Target, the plasmid stabilization system protein ParE from Methylophilus rhizosphaerae: MQVIFTQGAIDDLSDLKQSLKPELWKTTKKELEDKLKFIEKNPLAQPVPLELQDINSDFRQGLTRYCRIIYEVVEDNIYIYLICNQARDLNAVFFRRMSQHKI

Starting design, a 64-residue minibinder: MSEAELSAGLFLYMRASRFFAQGSSPEEALRRALAEPEARPHRREIDRFLREIGVEDFLEGLSR

The site on ParE combined nonpolar surfaces (L52, I55, F59, L90, F94, F95 and M98) with strands bearing E72, V74, Y79 and Y81. Binder helix 1 supplied most contacts, while helix 3 covered target F94, F95 and M98. All structures and binding effects described here were computed, and none was measured experimentally. Each variant was made from the current lead, initially the starting design, and only improvements were carried forward.

A8->F left the ranking about the same. In helix 1, alanine had grazed target I55. Phenylalanine rested against it, but binder H42 lost its own contact there, suggesting an even trade.

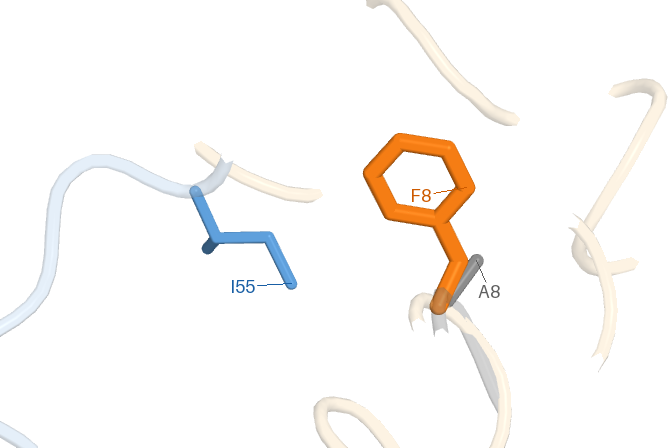
A8->F beside target I55, with the old side chain gray, the new one orange and target residues blue. Dashes in these pictures mark polar contacts in a single prediction; the text counts only contacts that most of the models share.

S17->A + D57->Q ranked better and became the current lead. In helix 1, alanine kept serine's contacts with target T6 and Y81. In helix 4, aspartate had only brushed target H101 and K102, whereas the longer glutamine hydrogen-bonded to the backbone of target Q100. Either replacement could explain the gain, which came although binder R18 lost a hydrogen bond to target Y81.

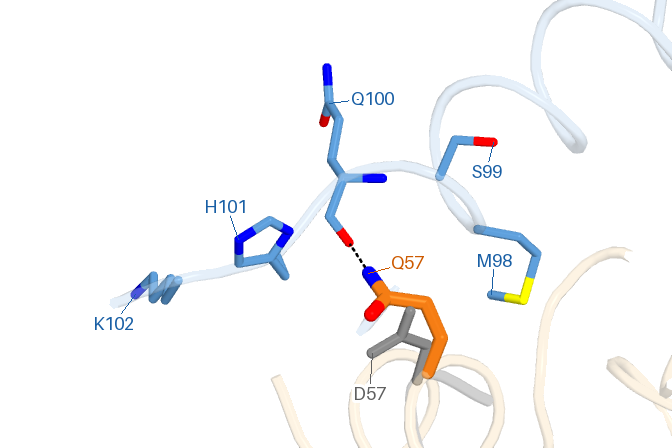
D57->Q with target residues M98 to K102.

R18->Q + R64->E lowered predicted affinity. Glutamine in helix 1 stayed against target V74, Y79 and Y81, but exchanged a salt bridge with target E72 for a hydrogen bond to Y81. The binder's terminal glutamate paired with target K102, which arginine had also contacted, yet approached the like-charged target D11. Both the missing bridge and the repulsion may have contributed.

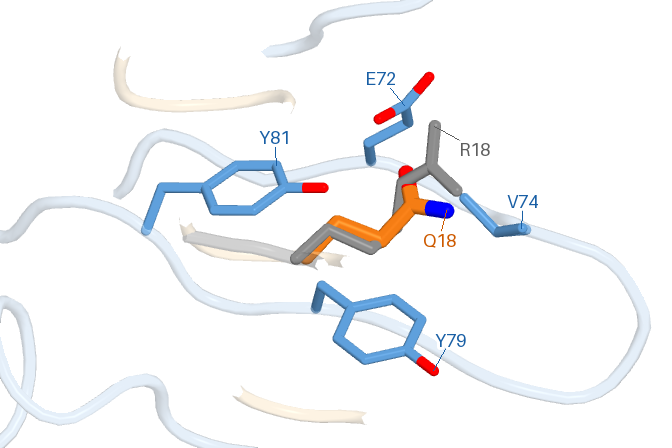
R18->Q with target E72, V74, Y79 and Y81.

F11->K + Y13->L ranked far worse. In helix 1, lysine kept target F59 and reached L52 and D54, the latter through a salt bridge, but gave up I55. Leucine retained target F94 without tyrosine's M98 contact or R97 hydrogen bond. Binder S7 and R15 also lost polar interactions. The aromatic rings probably covered these largely nonpolar surfaces better.

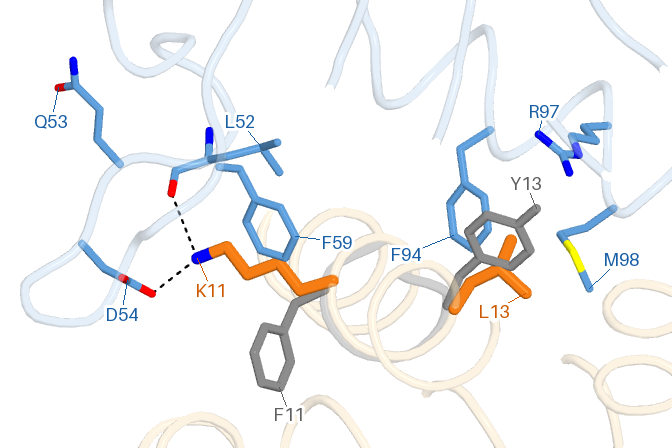
F11->K + Y13->L with target L52, D54, F59, F94, R97 and M98.

A8->G + G9->A + R18->E produced a large predicted loss. The variant could not be placed reliably, so its contacts were unknown. Glutamate might repel target E72, arginine's former partner, and glycine might loosen helix 1. Binder A8 and G9 had previously made only slight contact.

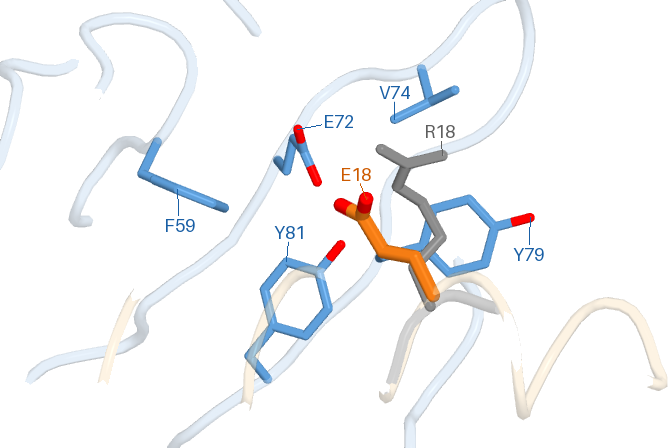
R18->E overlaid on the earlier design's pose, with target E72, V74, Y79 and Y81.

With M14->L, predicted binding was essentially unchanged. This helix 1 position kept target F59 and Y81 and traded L52 for L82, suggesting that either nonpolar side chain suited the surface.

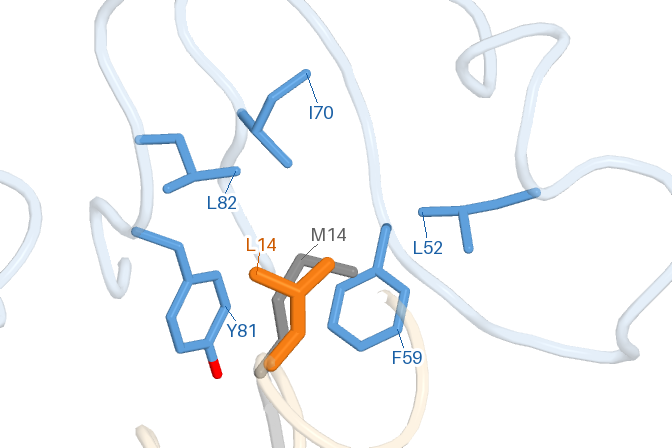
M14->L with target L52, F59, Y81 and L82.

G9->R + L10->Q made predicted binding much weaker. Binder position 9 remained marginal, but L10 had nestled among target L52, L90 and F94. Glutamine lost the L90 contact and hydrogen-bonded to target N91, while binder S7 lost its bond to that residue. A polar amide in this nonpolar patch was a plausible cause, although it was not tested alone.

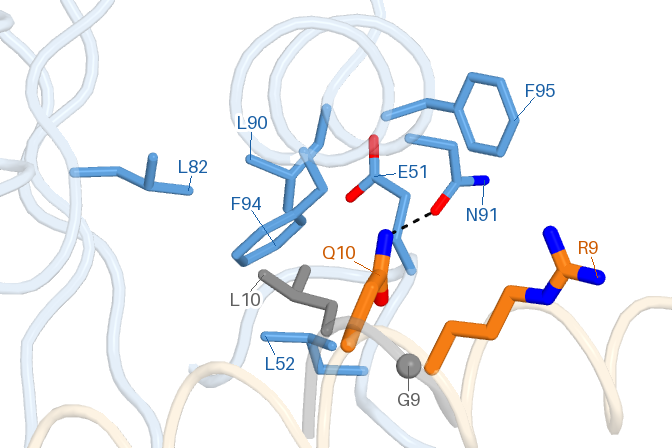
G9->R + L10->Q with target L52, L90, N91, F94 and F95.

L10->E + Q22->W + S63->Q ranked far lower, and no dependable binding geometry emerged. Burying a carboxylate in leucine's place would be expected to be costly, and tryptophan might disrupt the hydrogen bond from binder Q22 to target Y79. Binder S63, in helix 4, had scarcely reached target Q7.

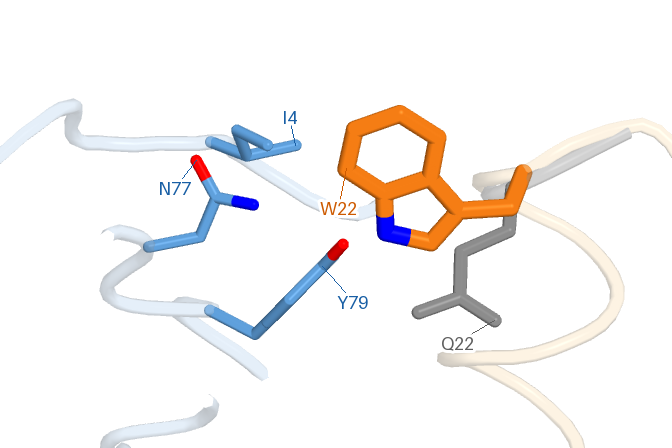
Q22->W overlaid on the earlier design's pose, with target I4, N77 and Y79.

L6->K had little effect on predicted affinity. Like leucine, lysine lay against target N91 and F95, presumably using its hydrocarbon stem to preserve these helix 1 contacts.

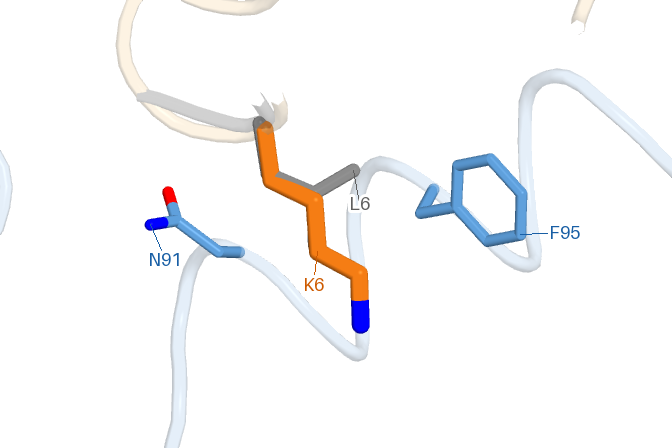
L6->K with target N91 and F95.

L6->F + E38->D + S63->T ranked about level with the current lead. Phenylalanine also maintained contact with target N91 and F95. The shorter acid in the binder loop lost a glancing contact with target N56, and threonine remained at the fringe of target Q7.

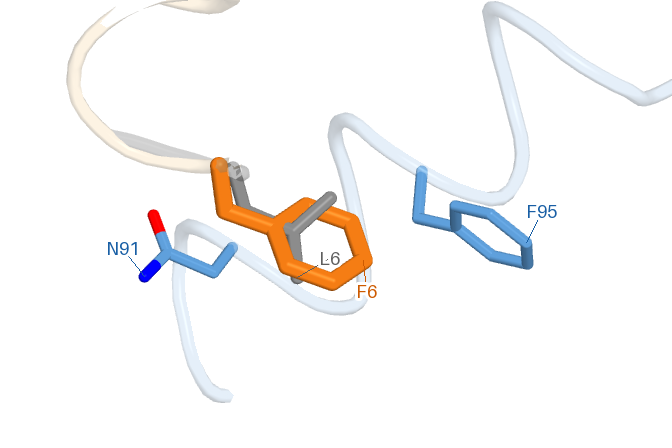
L6->F with target N91 and F95.

G61->V raised predicted affinity and was retained. Glycine in helix 4 had hardly reached target M98, whereas valine settled against it, and binder F11 gained contact with target S57. This single replacement probably helped by filling space beside the methionine with nonpolar atoms.

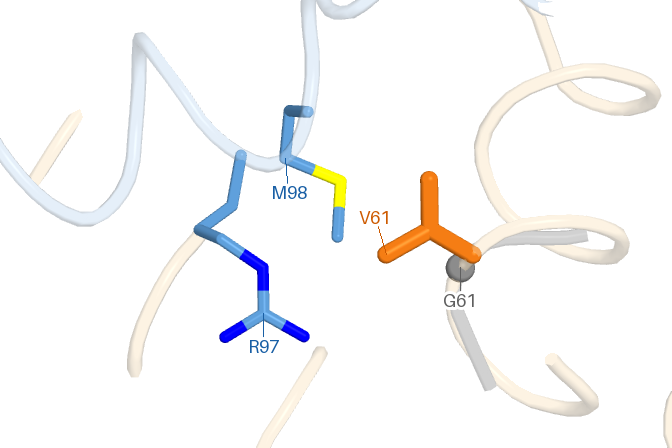
G61->V with target R97 and M98.

E3->R made no appreciable difference to the ranking. Near the start of helix 1, glutamate had hydrogen-bonded to target N91 while lying close to the acidic D89. Arginine removed both the bond and the like-charge pairing, effects that may have cancelled.

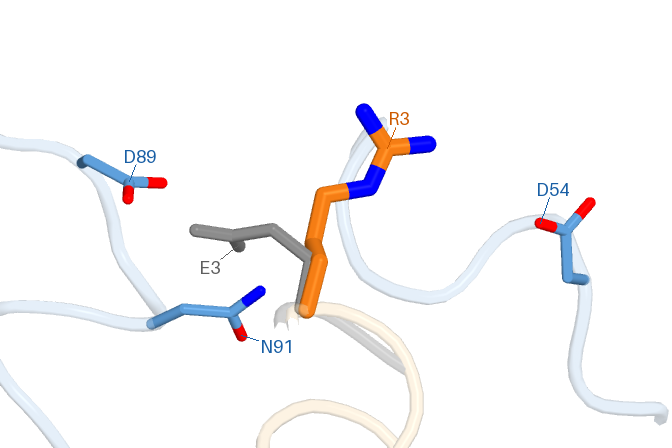
E3->R with target D54, D89 and N91.

After A8->F + F49->M, predicted binding was about as strong as before. Binder F8 again gained contact with target I55 as binder H42 lost it. In helix 3, methionine only skimmed target F94, where phenylalanine had covered F94 and M98. New contacts, including binder L6 with target F94, may have compensated.

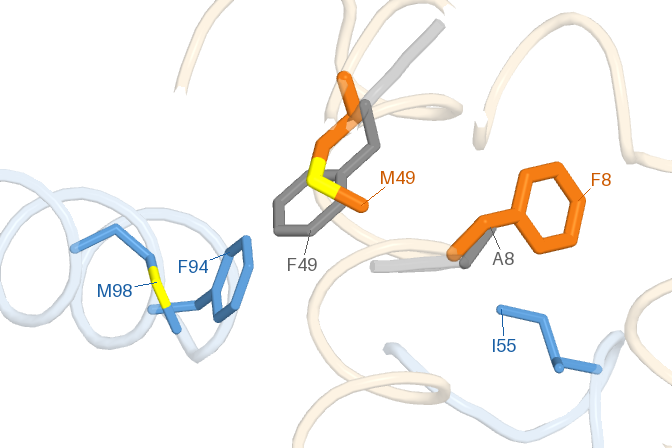
A8->F + F49->M with target I55, F94 and M98.

E3->R + E38->S + I53->M gave a predicted gain and became the current lead. Methionine in helix 3 kept isoleucine's contacts with target F95 and M98 and added a backbone hydrogen bond to target K102. Serine largely withdrew from target N56, which binder F11 now contacted, and binder R15 gained a salt bridge with target D58. Since E3->R alone had been neutral, the other replacements were likelier contributors, but their effects were not separated.

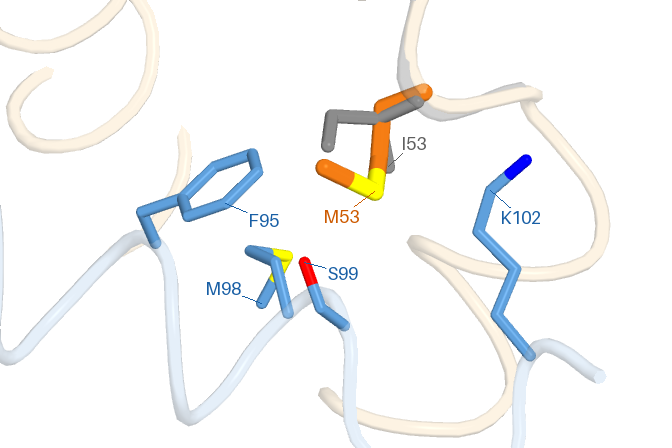
I53->M with target F95, M98, S99 and K102.

L6->N + R18->N + H42->M weakened predicted binding. Binder N6 kept leucine's partners. Binder N18 hydrogen-bonded to target Y81 but lost the E72 salt bridge and V74 contact, while the loop methionine touched target I55 without histidine's hydrogen bond. Shortening binder residue 18 was a plausible cause, though binder R15 also lost its bridge to target D58.

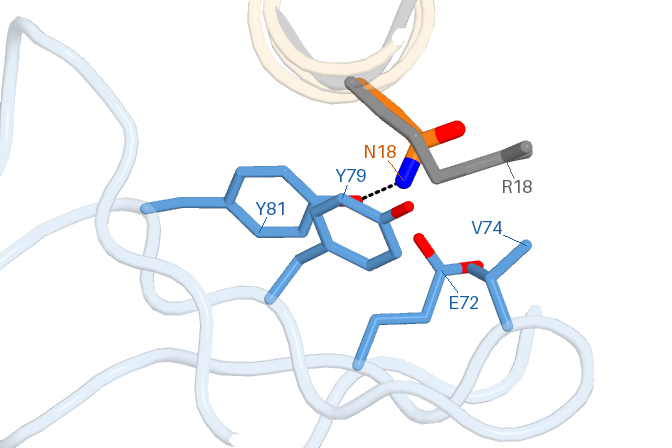
R18->N with target E72, V74, Y79 and Y81.

H42->L left predicted affinity roughly unchanged. Leucine preserved the loop's contact with target I55 but not the hydrogen bond to its backbone, suggesting that this bond was dispensable.

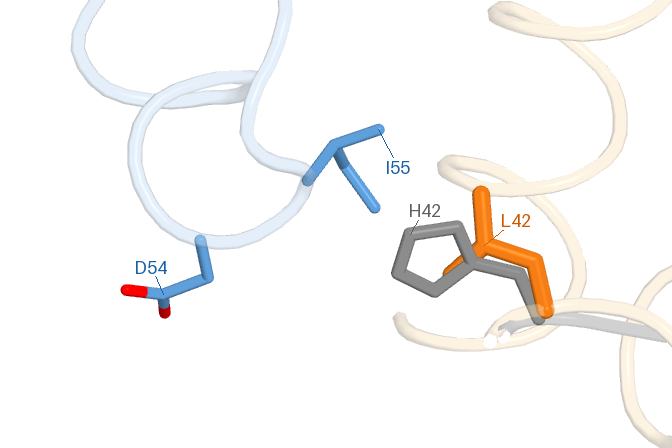
H42->L with target D54 and I55.

R18->Y + M53->E + Q57->S resulted in much lower predicted affinity. Tyrosine covered target V74, Y79 and Y81 but could not form the E72 salt bridge. Glutamate paired with target K102 and lost F95, while serine hydrogen-bonded to the target backbone at H101 instead of M98 and Q100. Binder Y13 also lost its hold on target R97 and M98, so the cost may have been spread across the interface.

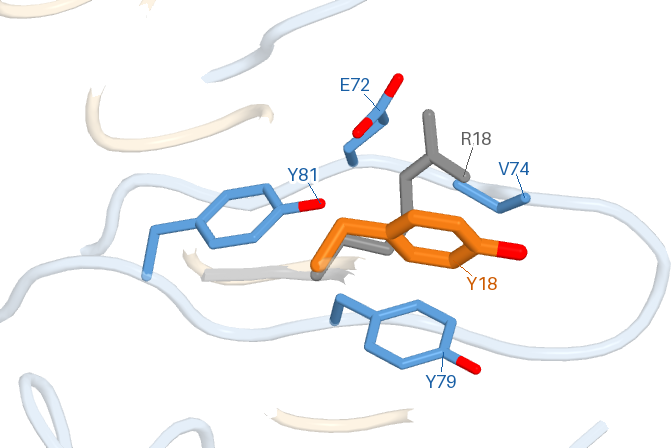
R18->Y with target E72, V74, Y79 and Y81.

R18->V + Q57->M ranked far below the current lead. Valine kept arginine's nonpolar contacts without the bridge to target E72. Methionine lay against target H101 and K102 but lacked glutamine's hydrogen bonds to the target backbone. Nonpolar contact apparently did not make up for the polar interactions, although neither replacement was isolated.

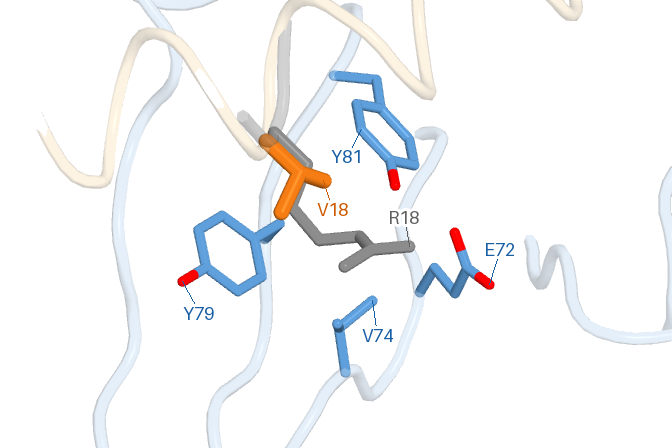
R18->V with target E72, V74, Y79 and Y81.

The best design overall carried E3->R + S17->A + E38->S + I53->M + D57->Q + G61->V. It ranked far better than the start, and its interface was predicted with confidence.

Final sequence: MSRAELSAGLFLYMRAARFFAQGSSPEEALRRALAEPSARPHRREIDRFLREMGVEQFLEVLSR

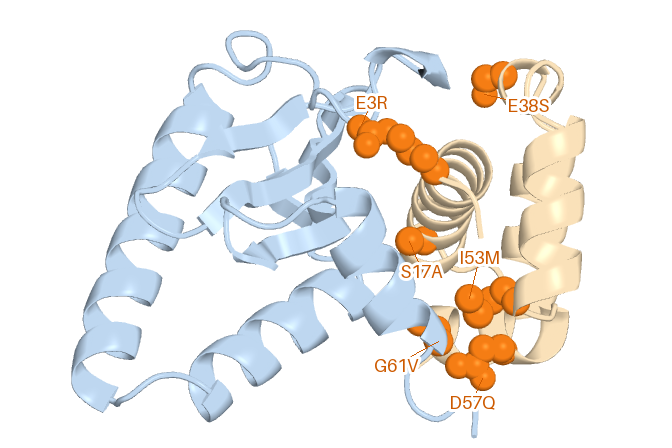
The final complex, with the target pale blue, the binder pale orange and side chains differing from the start as orange spheres.

The predictions favored a nonpolar face on binder helix 1, with leucine at position 10, aromatic rings at 11 and 13, and methionine or leucine at 14, together covering target L52, I55, F59, L90, F94 and M98. Beside this face, they favored arginine at 18 paired with target E72, with the unvaried binder R15 bridging to target D58 and E72. Near the target's C-terminus, the preferred binder had valine at 61 and methionine at 53 against target M98, and glutamine at 57 bonding to the target backbone. Only the valine's benefit was shown in isolation. Binder positions 3, 6 and 42 tolerated different chemistries. The changes to avoid were polar or charged residues at 10 and 11, loss of the tyrosine at 13, and removal of the arginine at 18. Every variant containing one of these ranked lower, though always alongside other replacements.